Researcher: How does a small protein grip a surface that mixes greasy side chains, charged groups and an exposed strand of backbone? That is the problem at this site on a transcriptional regulator from Rhodospirillales, and the candidate is a 79-residue minibinder.

Target sequence: MTDQTSTEFVPIKEYQALAEMVEDLRDIIAAKDAKSGHALPAEFARRIFMEIDHPVTVWRDYRGMTQRALSEKSGVASGYLSEIESGKKKGSLDVWRKLAKALDTSIDALVN

Starting binder sequence: SWELLFVPLNAKKSRILLKESKYAKRQAKKKGLDTEEVFDVVFGKMIEILAEAPDSAPKEEIEEKISKMIDEYLEEALQ

Structure prediction before any mutation:
Amino acid sequence: MTDQTSTEFVPIKEYQALAEMVEDLRDIIAAKDAKSGHALPAEFARRIFMEIDHPVTVWRDYRGMTQRALSEKSGVASGYLSEIESGKKKGSLDVWRKLAKALDTSIDALVN
Amino acid sequence: SWELLFVPLNAKKSRILLKESKYAKRQAKKKGLDTEEVFDVVFGKMIEILAEAPDSAPKEEIEEKISKMIDEYLEEALQ
Repeated sequence: MTDQTSTEFVPIKEYQALAEMVEDLRDIIAAKDAKSGHALPAEFARRIFMEIDHPVTVWRDYRGMTQRALSEKSGVASGYLSEIESGKKKGSLDVWRKLAKALDTSIDALVN
Repeated sequence: SWELLFVPLNAKKSRILLKESKYAKRQAKKKGLDTEEVFDVVFGKMIEILAEAPDSAPKEEIEEKISKMIDEYLEEALQ
């Protein structure tokens, strides 16, 4: 007759419930960060930091906006927006505030 | 695979990512390595370090940890 008690083992059902709770908490945190407008999925962020695309281009793509839609929402003229996204113009602080508001993010996320 | 992760882009983390991304690309070029290949490896590791860092951690402490990781990877890649 063996009497084995071990504080290292948790019953399988309790372990599964704990593991599910941890995954649920991770999902909640990820959703909160995404909704804050201060986080991007890594594949989008890569485009910014590899300098493949302008941050404004990446953020509007992530938000599901065309350049025209962003122009209409931000009040920034579409031709000016096109020149910002191509790197031909730097934009003023006021323009960056309008773009950040329209994209539901911060100026810091948009400026390289 | 890091493509499913979310990257926080507040002012502190954006500046760290910008600085360390430029460092990684510059060092890869200096050492004759493929900059895109080096970047894809280290970018995932940078995301992990940023995700694990406490909100209170000093910017310089995080930058030093990332720079060390980049240096170690580059040394291994040159073997």

Modeller: All structures and outcomes here come from computation, not measurement. In the starting model, the binder lays a short strand and its flanking loops along target residues H38 to A42, pairing backbone with backbone. Two binder helices gather around the target's R46, F49 and M50.

Researcher: Take L5→K + L9→M. Binder L5 makes a backbone hydrogen bond with target A42, while binder L9 makes one with H38 and rests against L40, F49 and W59. Is the pair likely to make the binder stickier?

Modeller: Yes, likely stickier, and this design becomes the current lead. Both backbone bonds persist, and M9 keeps the leucine's partners while adding target A39. A longer, flexible nonpolar side chain may fit this patch better, but the replacements arrive together, so neither can take the credit.

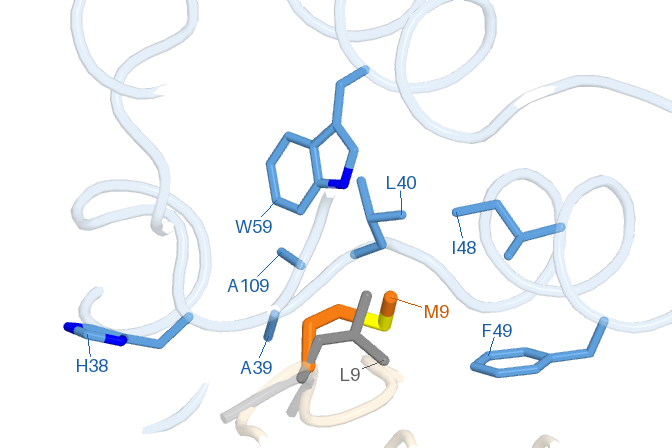
L9→M near target A39, L40, F49 and W59, with the old side chain gray, the new one orange and target residues blue. Throughout, dashed lines are the polar contacts of just the one model drawn; the text goes by what most predictions agree on, which may be fewer bonds.

Researcher: Binder F39, on the second helix, lies against target F49 and M50. What is the impact of F39→W on binding strength?

Modeller: Predicted binding strength drops sharply. W39 keeps those partners and reaches target R46, and binder S21 now meets F49. However, binder F43 loses touch with target A45 and R46. The bulkier ring probably unsettles its neighbour, at a cost the new contacts do not repay.

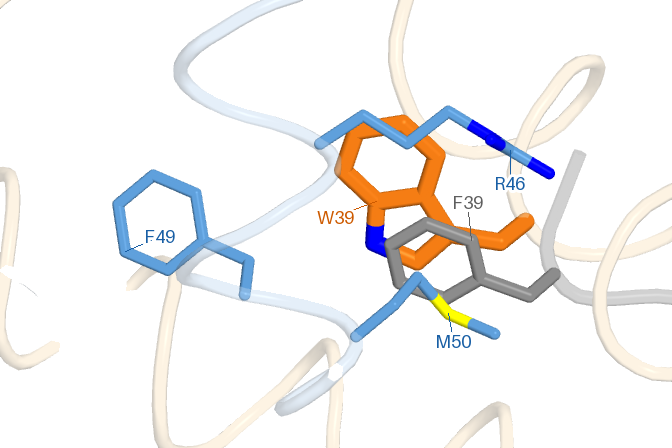
F39→W beside target R46, F49 and M50.

Researcher: The current lead's M9 bonds to the backbone of target H38 and nestles among A39, L40, F49 and W59. Hypothetically, would M9→K make binding worse or better?

Modeller: Much worse, by prediction. The binder no longer has a reliable placement on the target. Lysine is about as long as methionine, but it ends in a charge, which is probably costly to remove from water and put among nonpolar groups.

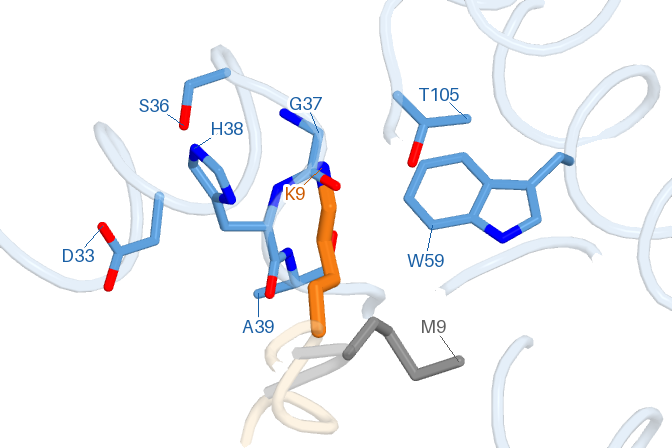
M9→K laid onto the earlier design's pose, near target H38, A39 and W59.

Researcher: Is M9→V, in that same nonpolar patch, likely to make the binder stickier?

Modeller: No, likely less sticky. V9 keeps the backbone bond and touches target H38, A39 and W59, but it lets go of L40 and F49. Elsewhere, binder E36 gains close contact with target R46. Valine seems too short to span the patch, so reach appears to matter along with greasiness.

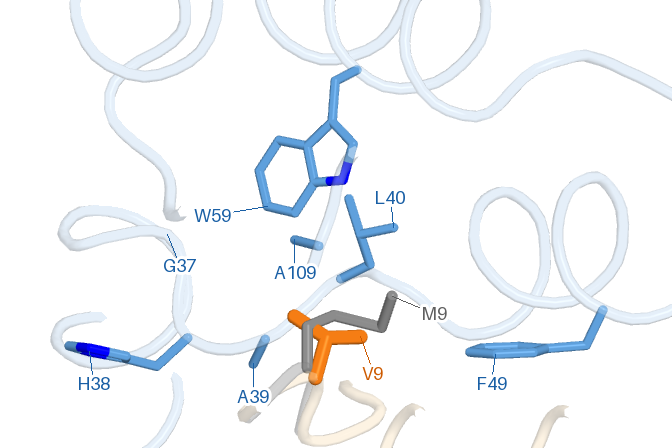
M9→V among target H38, A39, L40, F49 and W59.

Researcher: On the binder's strand, F6 covers target A30, A34, A39, L40 and P41. How does F6→K affect binding strength?

Modeller: It falls steeply in the prediction. K6 retains only target P41, and binder M9 loses its contact with A39. The small alanine side chains offer a shallow nonpolar surface, which a flat ring can presumably cover far better than a thin, charged chain.

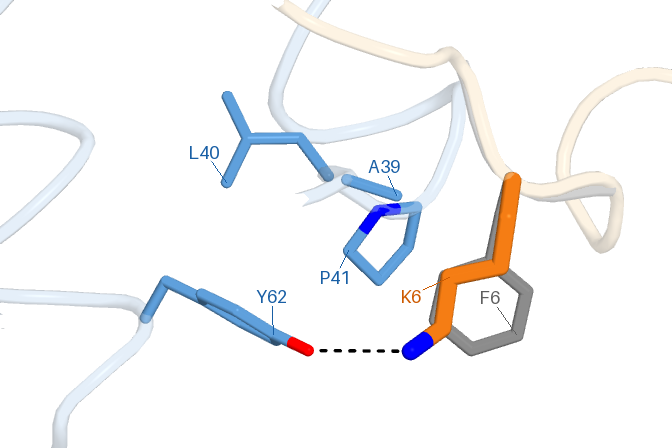
F6→K near target A39, L40 and P41, with the old binder laid onto the new pose.

Researcher: Would the opposite charge, F6→E, be worse or better than the ring on that alanine-rich surface?

Modeller: Far worse is the prediction, and the complex has no dependable arrangement. Since both charges fare badly, the likely trouble is trading a hydrophobic ring for a water-loving group, whatever its sign.

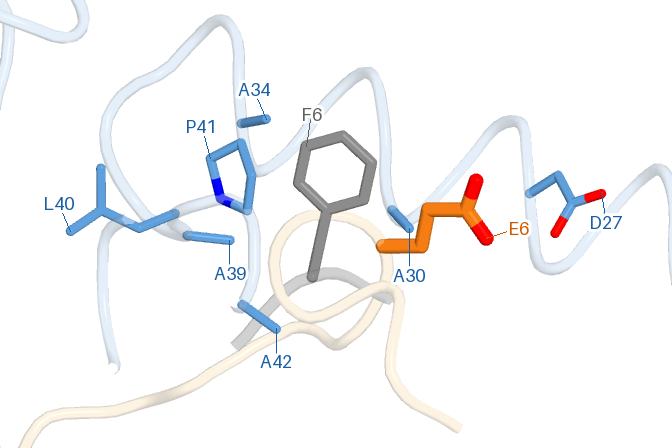
F6→E laid onto the earlier design's pose, near target A30, A34, A39, L40 and P41.

Researcher: Binder K25, on the first helix, forms a salt bridge with target E51 and hydrogen bonds to the backbone of F49 and M50. Is K25→M likely to make the binder stickier?

Modeller: Yes, likely stickier, so this becomes the current lead, with K5 and M9 retained. M25 gives up those polar links and leans on target M50. Binder S21 gains contact with target F49, and binder E36 and F39 press against R46. Exposed polar bonds compete with water and can be worth little, so nonpolar contact and a snugger fit of the helices may outweigh them.

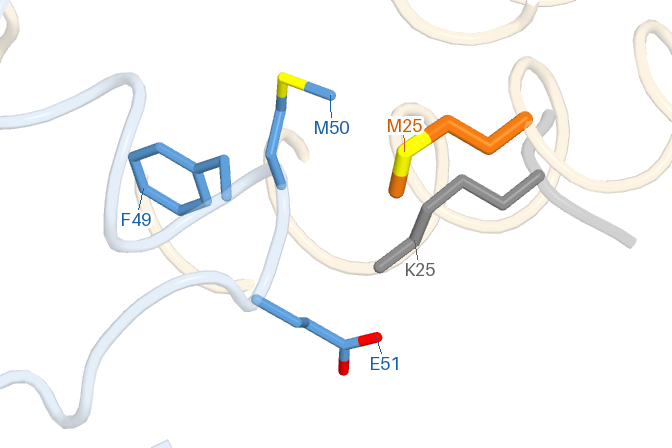
K25→M beside target F49, M50 and E51.

Researcher: With M25 in place, binder F6 still spans target A30, A34 and A39 through P41. What does F6→E do to binding strength here?

Modeller: Predicted strength decreases greatly, and the binder's position is again uncertain. The gain on the helix apparently cannot make up for losing the ring on the strand.

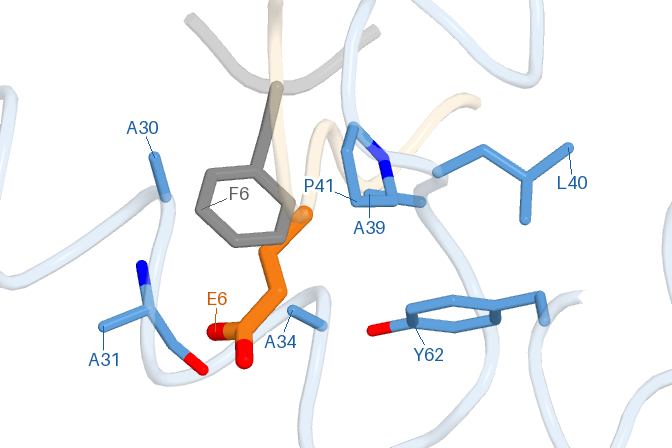
F6→E laid onto the earlier design's pose, near target A30, A31, A34 and P41.

Researcher: In the current lead, M9 touches target A109 as well as A39, L40, F49 and W59. Hypothetically, would M9→N be worse or better?

Modeller: Predicted to be much worse, with no trustworthy bound arrangement. Asparagine is uncharged, but it is short and polar. It probably combines valine's lack of reach with some of lysine's reluctance to leave water.

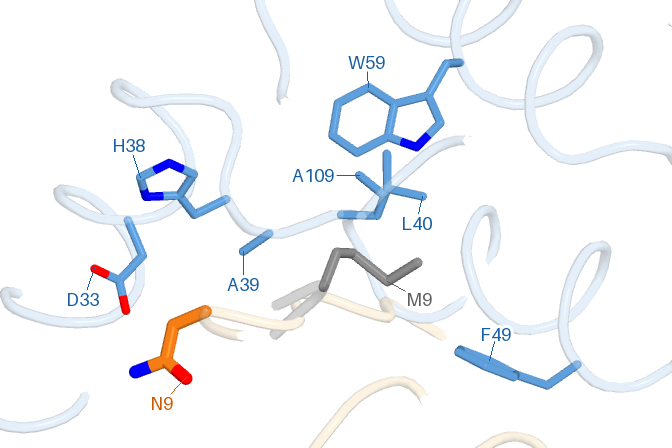
M9→N laid onto the earlier design's pose, near target L40, F49, W59 and A109.

Researcher: Binder K22, on the first helix, makes a salt bridge with target E51. Is K22→R likely to make the binder stickier?

Modeller: Yes, likely stickier, and R22 joins K5, M9 and M25 in the current lead. It makes the same salt bridge, so the contacts alone do not explain the gain. Arginine's flat, charged end can offer paired hydrogen bonds to a carboxylate, which is one possible reason.

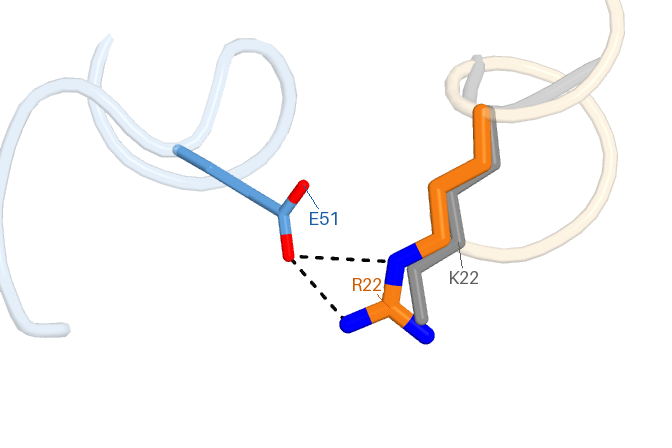
K22→R beside target E51.

Researcher: Binder F6 now also reaches target A31, and binder S14, on the first helix, touches target F49. What is the impact of F6→E + S14→A?

Modeller: A large decrease in predicted strength, with no convincing placement of the binder. Glutamate at position 6 was very damaging by itself in earlier designs and could account for this. The effect of A14 cannot be separated out.

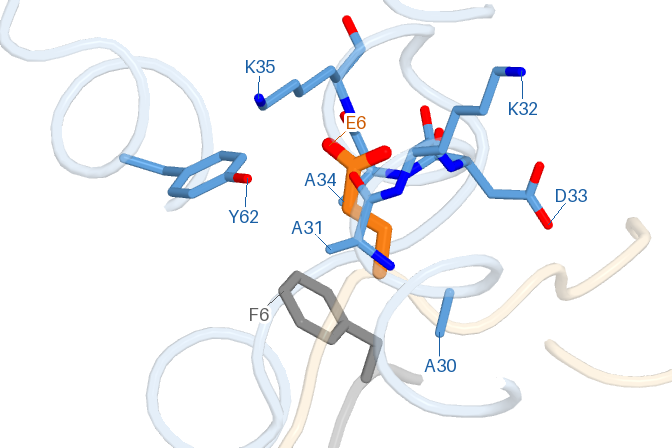
F6→E laid onto the earlier design's pose, near target A30, A31 and A34.

Researcher: Binder N10, in the loop after the strand, only grazes target H38. Would N10→T make binding worse or better?

Modeller: Much worse, according to the prediction, which leaves the binding arrangement unresolved. So slight a contact does not explain that. Asparagine can adopt backbone shapes that branched threonine disfavors, so it may help shape the loop that presents binder M9.

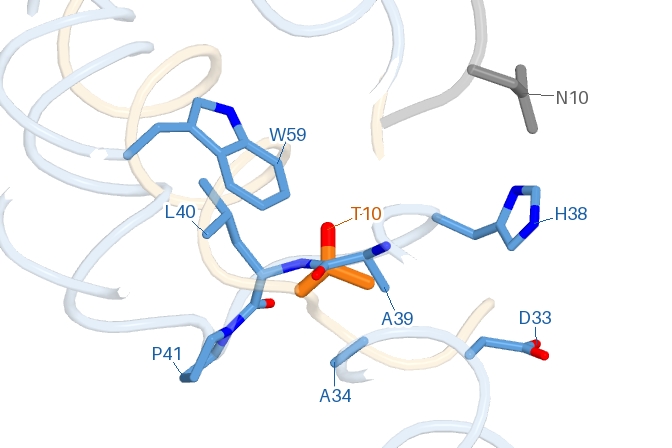
N10→T laid onto the earlier design's pose, near target H38, A39 and L40.

Researcher: Consider F6→E + N10→T, replacing both the ring on the target's alanines and the asparagine near its H38. Is that likely to be stickier?

Modeller: No, likely far less sticky, and no reliable complex emerges. Each replacement is damaging alone, and there is no sign that either offsets the other.

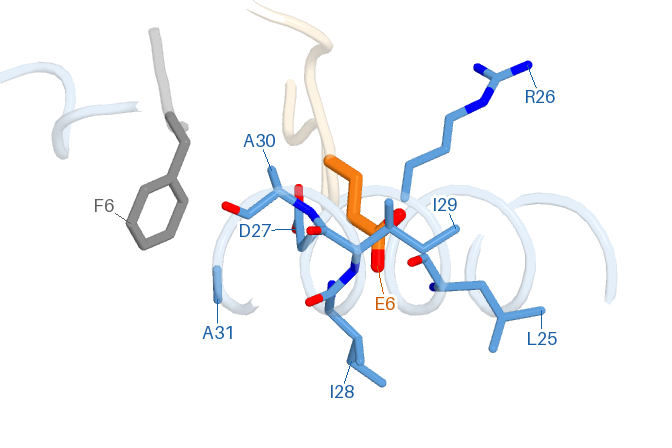
F6→E laid onto the earlier design's pose, near target D27, A30 and A31.

Researcher: Binder S21, in the first helix, touches target F49, while binder F39 contacts target R46, F49 and M50. How does S21→P + F39→Y affect binding strength?

Modeller: It is predicted to decrease sharply, with the binder's placement in doubt. Proline lacks the backbone hydrogen that a helix needs and may kink it, while tyrosine adds a hydroxyl where space may be tight. Either or both could be responsible.

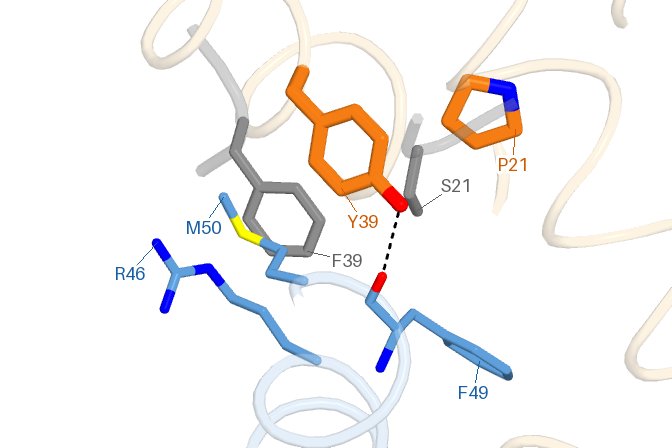
F39→Y and S21→P with target R46, F49 and M50.

Researcher: Would F6→E alone be worse or better in the current lead, where the ring covers target A30, A31, A34 and A39 through P41?

Modeller: Far worse, as modelled, and again without a settled position on the target. This suggests that glutamate is enough to explain the losses in both paired designs containing it.

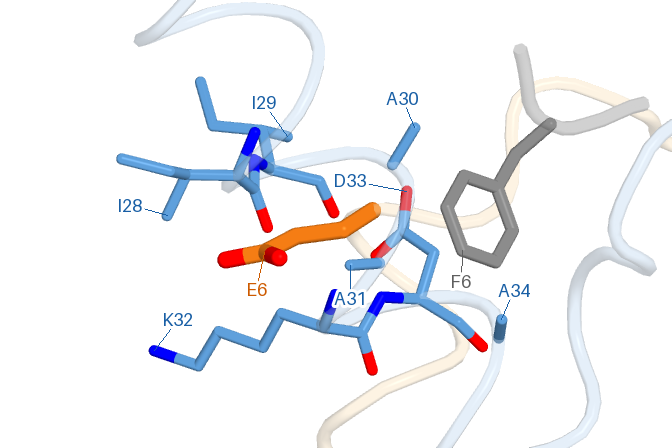
F6→E laid onto the earlier design's pose, near target A30, A31 and A34.

Researcher: Binder L18, on the first helix, rests against target F49. Is L18→K likely to make the binder stickier?

Modeller: No, likely about unchanged, so the current lead keeps L18. K18 still touches target F49, although binder S14 no longer does. Lysine's hydrocarbon stem can probably stand in for leucine here while its charged tip stays in water.

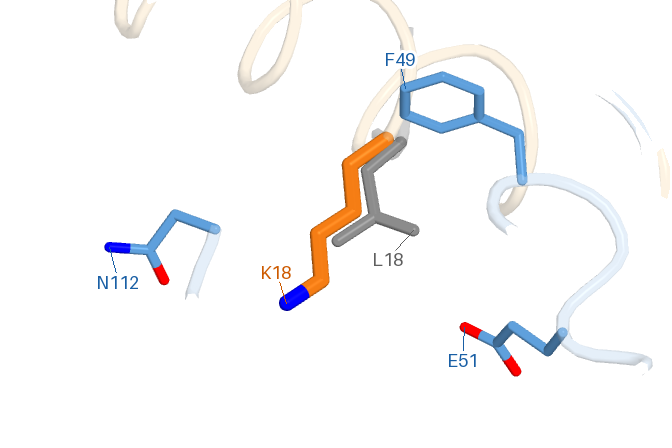
L18→K near target F49, E51 and N112.

Researcher: Which design is best overall?

Modeller: The one carrying L5→K + L9→M + K22→R + K25→M. It is predicted to bind far better than the starting binder, and its modelled interface is confident.

Its sequence: SWELKFVPMNAKKSRILLKESRYAMRQAKKKGLDTEEVFDVVFGKMIEILAEAPDSAPKEEIEEKISKMIDEYLEEALQ

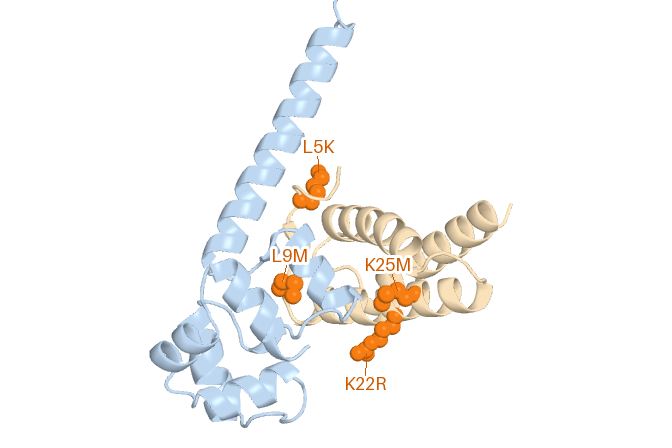
The whole final complex, with the target pale blue, the binder pale orange and the side chains that differ from the start as orange spheres.

Researcher: What does this target want from a binder?

Modeller: The predictions favor backbone pairing from binder positions 5, 7 and 9 to target A42, L40 and H38, supported by hydrophobic side chains. Position 6 does best with phenylalanine over the target's alanines, and position 9 with a long nonpolar chain such as methionine reaching L40, F49 and W59. Asparagine is preferred to threonine at position 10.

On the helices, they favor phenylalanine at 39, alongside F43, against target R46 and F49, and methionine at 25 against target M50. Charge suits places with a partner: arginine at binder position 22 pairs with target E51, while binder E36 and D40, never varied, pair with target R46. Position 18 tolerates lysine.

The predictions argue against charge at 6, charged, polar or short side chains at 9, and tryptophan at 39. Proline at 21 with tyrosine at 39 is also a combination to avoid.